Designing a minibinder for tRNA-specific adenosine deaminase 2

The binder covers a surface of helices and loops on tRNA-specific adenosine deaminase 2 from Pancrustacea, where hydrophobic side chains lie among polar and charged ones.

Target sequence: MEKKEEFMEAAFEQAREALAAGEVPVGCVFVYRDKVIARGRNSVNETHNATRHAEMNCVDGTLVWCRERGEDHCAVFRNVSVYVTVEPCGMCADALGQLGVSDLVFGCSNDRFGGCGSVVDVPKLYGHQYAIEKGVRAGDAVHLLKEFYKGENPNAPTDKAKRKT

Starting binder, 87 residues: DDDDDDEFNEAFKEQLEYMLKELRSLIKNFNFPEDIVKYLKDLEEKVEKLIKEFDKKDKEKRKKEFKKILKAFTAFIVEIYEEKNAQ

The two are predicted to dock like this:
Amino acid sequence: MEKKEEFMEAAFEQAREALAAGEVPVGCVFVYRDKVIARGRNSVNETHNATRHAEMNCVDGTLVWCRERGEDHCAVFRNVSVYVTVEPCGMCADALGQLGVSDLVFGCSNDRFGGCGSVVDVPKLYGHQYAIEKGVRAGDAVHLLKEFYKGENPNAPTDKAKRKT
Amino acid sequence: DDDDDDEFNEAFKEQLEYMLKELRSLIKNFNFPEDIVKYLKDLEEKVEKLIKEFDKKDKEKRKKEFKKILKAFTAFIVEIYEEKNAQ
Repeated sequence: MEKKEEFMEAAFEQAREALAAGEVPVGCVFVYRDKVIARGRNSVNETHNATRHAEMNCVDGTLVWCRERGEDHCAVFRNVSVYVTVEPCGMCADALGQLGVSDLVFGCSNDRFGGCGSVVDVPKLYGHQYAIEKGVRAGDAVHLLKEFYKGENPNAPTDKAKRKT
Repeated sequence: DDDDDDEFNEAFKEQLEYMLKELRSLIKNFNFPEDIVKYLKDLEEKVEKLIKEFDKKDKEKRKKEFKKILKAFTAFIVEIYEEKNAQ
């Protein structure tokens, strides 16, 4: 219980860093044997790489962590718990399943691109076995998202309304 | 409420459009070998065709095609990350 709170706070620290960097404020940590082994934030705009979501940056960090220690990354991922402030998109939800992570904890829903039930249920679609806990500090995650969209465009609408600009 | 089916179909179409943007970004912003570029362009074409035919096919066929495409895209992305770190 208290360790989960620490890990989720570490994910929120990453989300706040994304906000400060002008990115959508999503933060993620990967936890292995009760230790954070990778931290990642959304960096899509800064890297010009659409795949650089917080989760994928943690995948990269975990692969580096494994290489530096001579650990078998397949074995490590099977024992990774994922903490992310916002529901993973479809690609990330499937990537976590293909890597075989143990469980996923996320904050608020991703109503536009959510892959763990909001838009499509990717784990169910493929039979991915990782356990999911949702809604953990969802209000805090929503608050950060609202601050991001207020800062860029205080009245910014959904993606569908972007067509007007 | 019958409107749920229409929204569900729209959600899949939006997911495909999002994936298409990601594929185009990868092709544009990376210097992949020719074989990889051809693979990604073939996948892009499949996504474009599914979007175009979306309203003409039944829901179960579109879901099945979506599953194949997403799995192929995700497997490619995971493999690229693994190859980067195998060095």

All structures and binding effects here are computed estimates, untested by experiment. Each design mutates the incumbent, the best binder so far. Mutated residues belong to the binder, and their contact partners to the target.

1. Problem: In helix 3, Lys63 touches Leu125, while Tyr81 hydrogen-bonds to Thr51 and lies against Arg52, Met56 and Asp60. Does K63R/Y81K undermine the starting binder's predicted grip? Solution: Yes, it undermines it. Arg63 keeps Leu125. Lys81 forms a salt bridge with Asp60, which binder Lys84 and Asn85 lose as a bonding partner. Repulsion between Lys81 and nearby Arg52 may contribute.

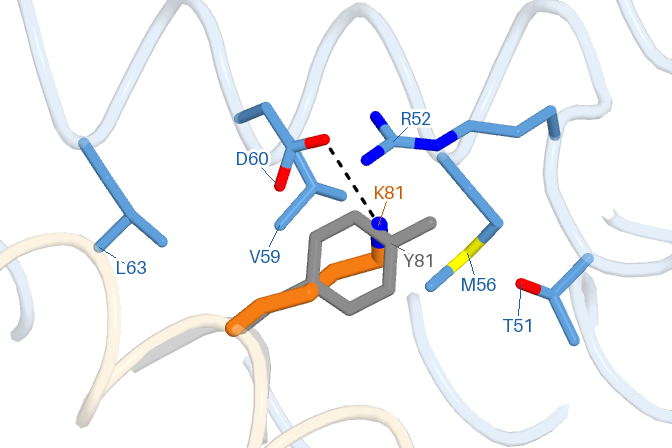
Y81K near target Arg52, Met56 and Asp60, with the old side chain gray, the new one orange and target residues blue. Only one of the repeated predictions is pictured each time, with dashes for its possible hydrogen bonds; only those that persist from model to model count as bonds in the text.

2. Problem: Lys71 in helix 3 rests on Tyr126 and hydrogen-bonds to it through the binder backbone. Is the K71L variant predicted to bind more tightly than the incumbent? Solution: No; modeled binding is weaker. The binder cannot be placed reliably, so contacts offer no explanation.

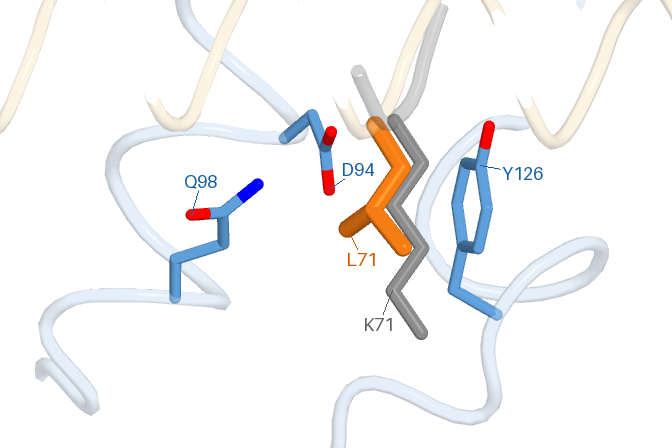
K71L near target Asp94, Gln98 and Tyr126.

3. Problem: Glu14 in helix 1 has no consistent partner; Glu82 in helix 3 touches Leu63 and hydrogen-bonds to His73. What does E14D/E82I do to the complex's computed strength? Solution: It strengthens it, and both mutations are kept. Asp14 grazes Phe113, Ile82 lies against Leu63, and binder Tyr18 reaches His53. Isoleucine plausibly suits its hydrophobic neighbor better, though neither mutation is tested alone.

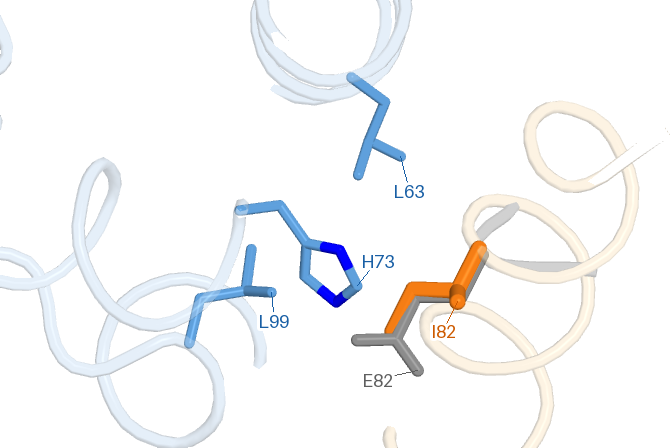
E82I near target Leu63, His73 and Leu99.

4. Problem: In helix 3, Lys67 lies across Leu125 and Tyr126, while Asn85 touches Leu63 and hydrogen-bonds to Asp60 and Arg67. Does K67E/N85H reduce predicted binding? Solution: Yes, it reduces it. Glu67 keeps a backbone bond to Tyr126 but stops resting on it, and His85 loses Arg67. Either loss could matter.

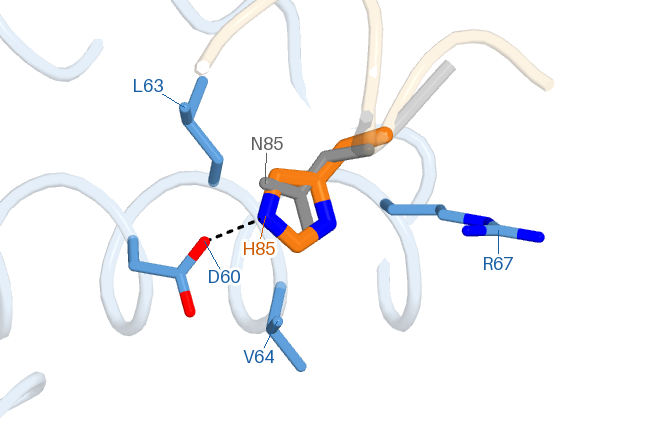
N85H near target Asp60, Leu63 and Arg67.

5. Problem: Loop residue Phe32 makes no lasting target contact; Lys67 meets Leu125 and Tyr126. Does F32M/K67E undermine the incumbent's modeled binding? Solution: Yes, it does. Met32 finds no partner and Glu67 retains both neighbors, but binder Thr74 loses Gln98. Suspicion falls on the charge reversal, shared with the previous design.

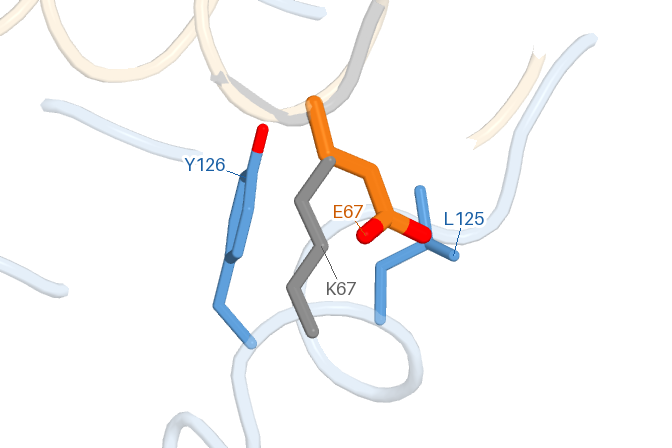
K67E near target Leu125 and Tyr126.

6. Problem: Leu70 in helix 3 nestles against Gly90, Val122 and Tyr126; Asn85 bonds to Asp60 and Arg67. Is L70K/N85Y expected to bind more tightly? Solution: No; predicted binding is far weaker, and no trustworthy arrangement emerges. Placing a charge in leucine's hydrophobic niche is probably costly, although the bulky tyrosine may also interfere.

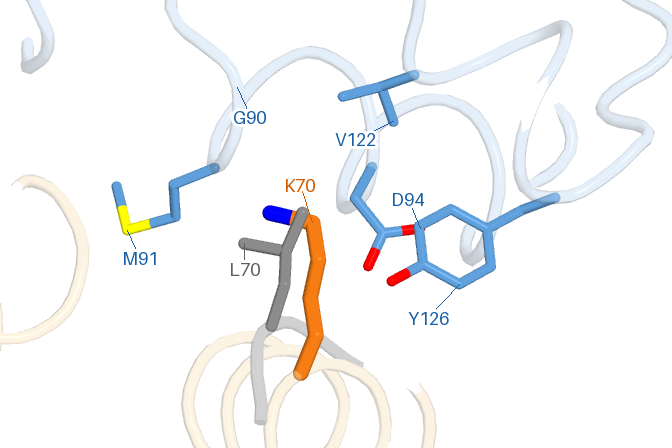
L70K near target Gly90, Val122 and Tyr126.

7. Problem: Asp2, in the N-terminal loop, has no regular partner. What does D2S do to the complex's modeled strength? Solution: Nothing notable, and the incumbent stays. Ser2 is equally unengaged, which probably explains the indifference.

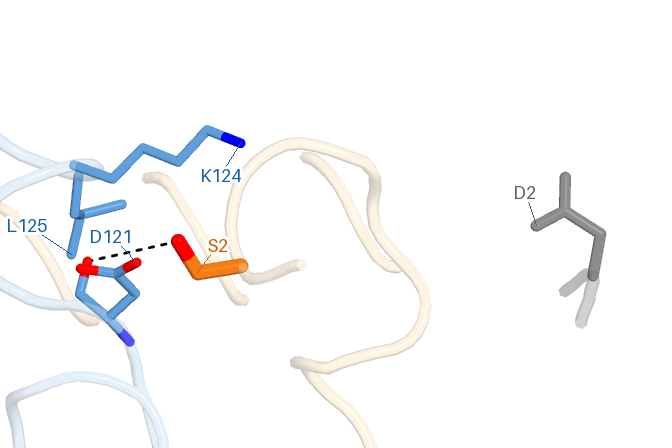
D2S, with the old binder overlaid on the new pose, and target Asp121, Lys124 and Leu125.

8. Problem: Glu22 in helix 1 touches Ala50. Does E22Q reduce computed binding? Solution: No, it increases it, and the mutation is kept. Gln22 hydrogen-bonds to the Ala50 backbone and reaches Thr51, while binder Tyr81 gains a bond to Arg52. Unlike a carboxylate, an amide can donate a hydrogen bond, which likely suits this target loop.

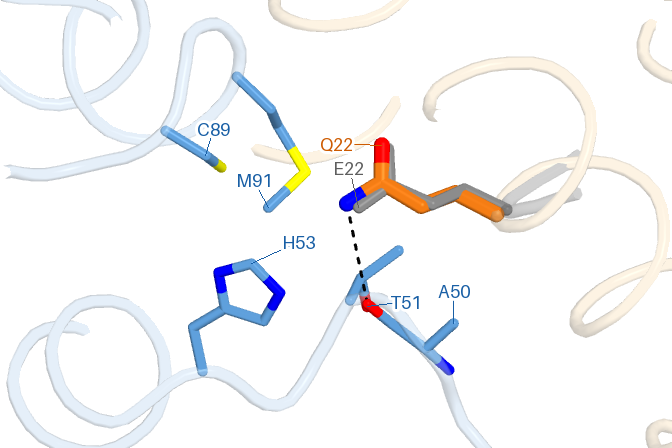
E22Q near target Ala50, Thr51 and His53.

9. Problem: Tyr18 in helix 1 hydrogen-bonds to His53 and leans on it and Phe113; Lys63 touches Leu125. Does Y18F/K63R undermine the incumbent's predicted hold? Solution: Yes, it undermines it. Phe18 keeps both ring contacts and adds Cys89, but lacks the hydroxyl for bonding to His53. Arg63 only brushes Leu125. Either loss may outweigh a new salt bridge from binder Asp14 to Arg112.

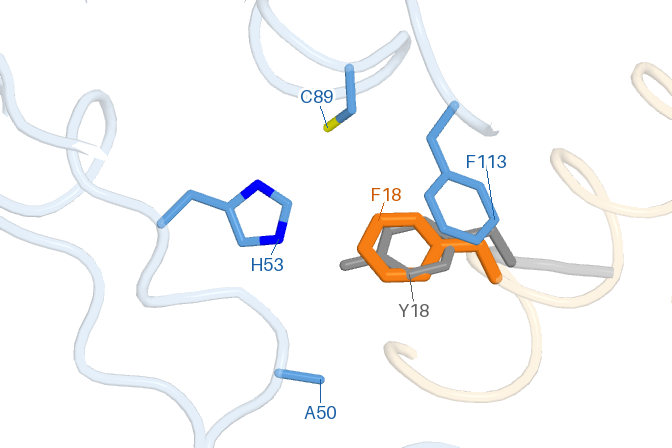
Y18F near target His53, Cys89 and Phe113.

10. Problem: Lys67 rests on Leu125 and Tyr126. Is the K67L variant predicted to bind more tightly? Solution: No; computed binding is weaker. Leu67 keeps those neighbors, but despite gains along helix 1, binder Phe66, Leu70 and Thr74 lose Leu125, Val122 and Gln98, respectively. Together with the glutamate results, this suggests that lysine helps seat helix 3.

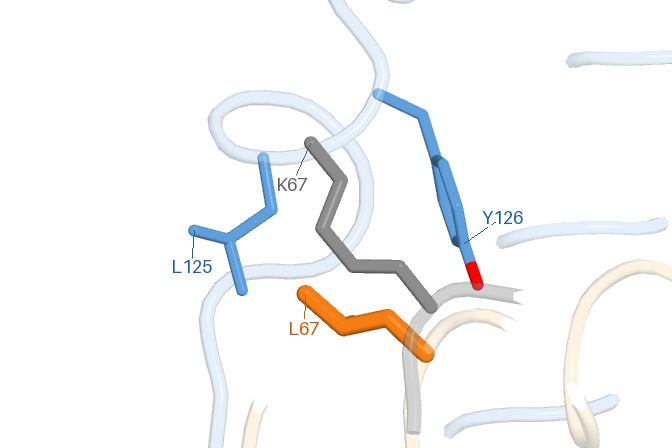
K67L near target Leu125 and Tyr126.

11. Problem: Gln15 in helix 1 touches Val119, and Lys71 meets Tyr126. What does Q15Y/K71L do to the complex's predicted strength? Solution: It strengthens it, and both mutations carry forward. Tyr15 lies against Gly90 and Phe113 and hydrogen-bonds to the Met91 backbone, while binder Tyr18 gains a bond to the Ala50 backbone. Leu71 retains Tyr126. Since K71L alone fares worse in design 2, the tyrosine's ring and hydroxyl probably supply the gain.

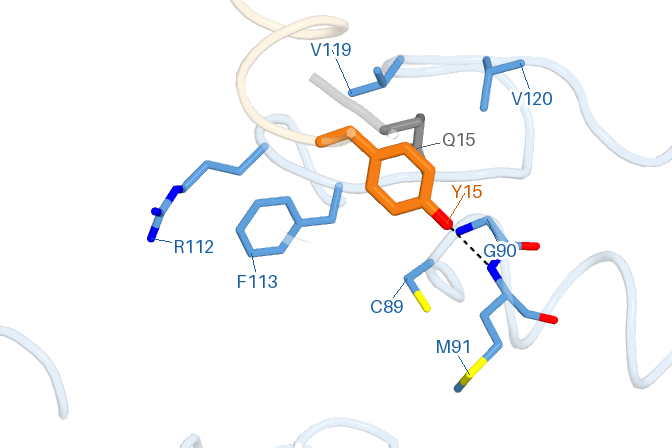
Q15Y near target Gly90, Met91, Phe113 and Val119.

12. Problem: Lys67 meets Leu125 and Tyr126; Thr74, also in helix 3, hydrogen-bonds to Asp94 and touches Ala95 and Gln98. Does K67D/T74H reduce modeled binding? Solution: Yes, greatly. Asp67 only skims Tyr126, and although His74 still bonds to Asp94, the binder shifts. Its Tyr15, Tyr18 and Gln22 lose their bonds to the target backbone, suggesting that a poor fit on one helix can unseat another.

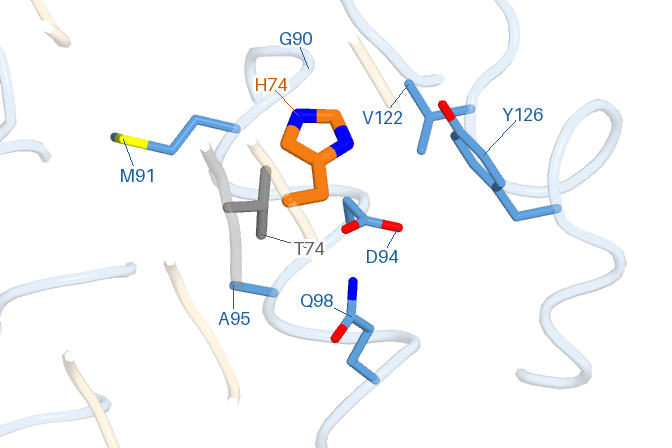
T74H near target Asp94, Ala95 and Gln98.

13. Problem: Ala75 in helix 3 scarcely reaches Gln98. Does A75T undermine the incumbent's predicted binding? Solution: No, it builds on it and is retained. Thr75 hydrogen-bonds to Gln98, so the added hydroxyl seems to turn a marginal contact into a useful one.

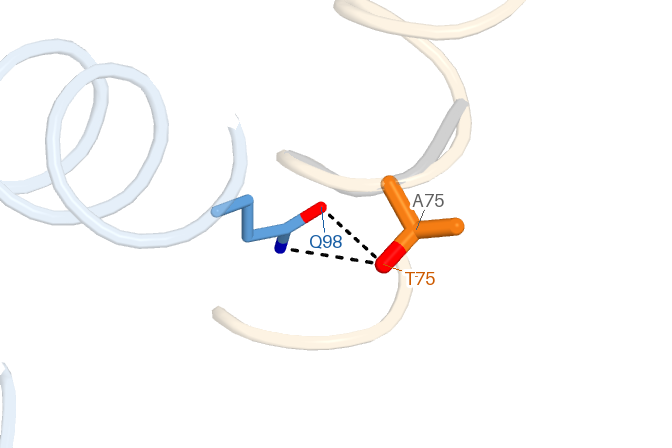
A75T near target Gln98.

14. Problem: Tyr15 engages Gly90, Met91 and Phe113; Leu70 meets Gly90, Val122 and Tyr126. Is Y15V/L70I expected to bind more tightly? Solution: No; predicted binding is much weaker, with no dependable placement to inspect. Valine lacks tyrosine's reach and hydroxyl, and isoleucine branches differently from leucine, so either could spoil the fit.

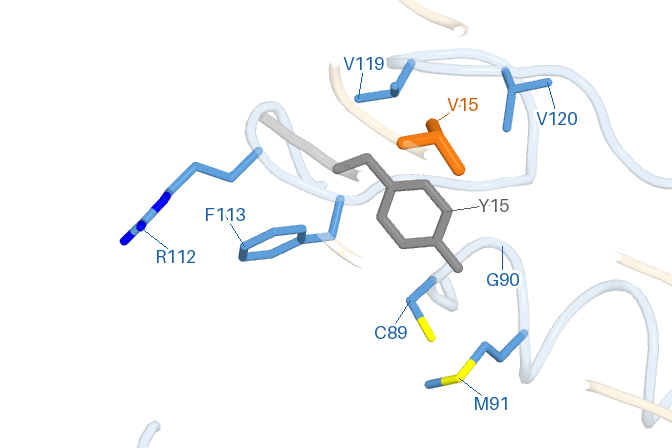
Y15V near target Gly90, Met91 and Phe113.

15. Problem: Tyr81 now hydrogen-bonds to Arg52 and touches Met56 and Asp60. What does Y81M do to the complex's computed strength? Solution: It strengthens it, and the mutation is adopted. Met81 settles against Met56, Val59 and Asp60. Binder Asn29 reaches His48, and binder Asn85 trades its Asp60 bond for one to the Leu63 backbone. A flexible, uncharged chain may fit well enough to offset binder Lys84 losing its salt bridge and binder Ile77 losing Met91.

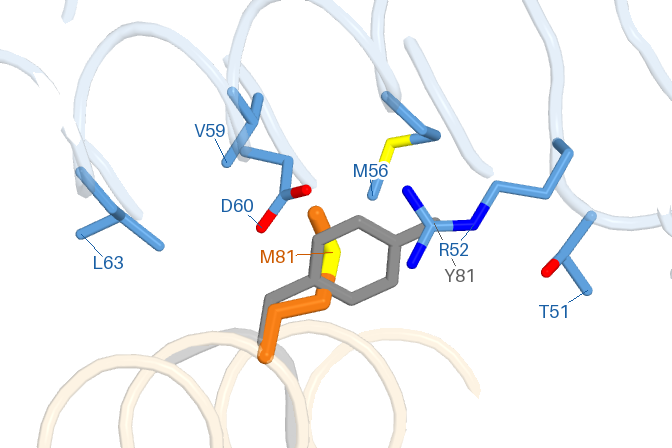
Y81M near target Met56, Val59 and Asp60.

16. Problem: Thr74 hydrogen-bonds to Asp94 and touches Ala95. Does T74N reduce predicted binding? Solution: Yes, sharply. The resulting geometry is too uncertain to explain why, but threonine's compact pairing of hydroxyl and methyl may be hard to replace.

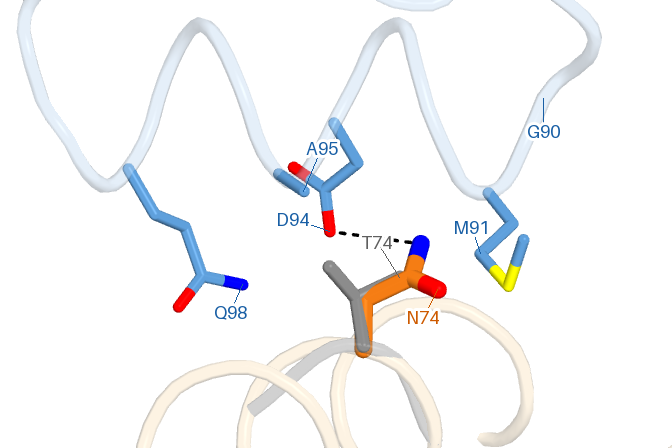
T74N near target Asp94, Ala95 and Gln98.

Design 15 is the best overall. It carries E14D/Q15Y/E22Q/K71L/A75T/Y81M/E82I and is predicted to bind far better than the start, with a confidently modeled interface.

Final sequence: DDDDDDEFNEAFKDYLEYMLKQLRSLIKNFNFPEDIVKYLKDLEEKVEKLIKEFDKKDKEKRKKEFKKILLAFTTFIVEIMIEKNAQ

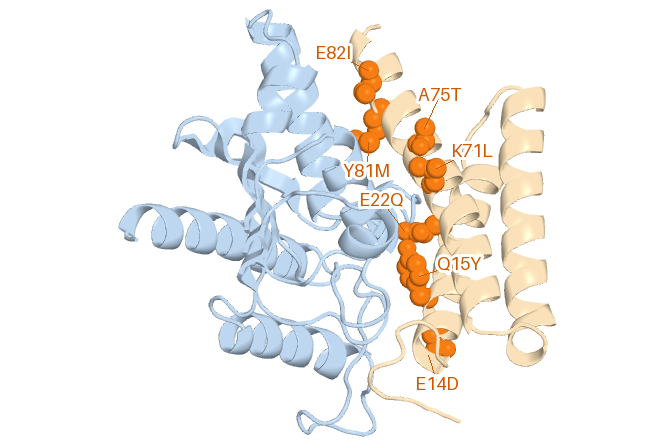
The whole final complex, with the target pale blue, the binder pale orange and side chains that differ from the start as orange spheres.

On binder helix 1, the predictions favor side chains that both cover the target and hydrogen-bond to its backbone: Tyr15 at Gly90 and Met91, and Tyr18 and Gln22 at Ala50. On helix 3, they favor Lys67 beside Leu125 and Tyr126, small hydroxyl-bearing Thr74 and Thr75 facing Asp94 and Gln98, and hydrophobic Leu70, Met81 and Ile82 against Val122, Met56 and Leu63, respectively.

They argue against leucine at binder position 67 and especially asparagine at 74. Less certainly, because these mutations come only in pairs, they also discourage acidic residues at 67, lysine at 70 or 81, isoleucine at 70, histidine at 74, arginine at 63, aromatic rings at 85, and giving up the tyrosine at 15 or 18.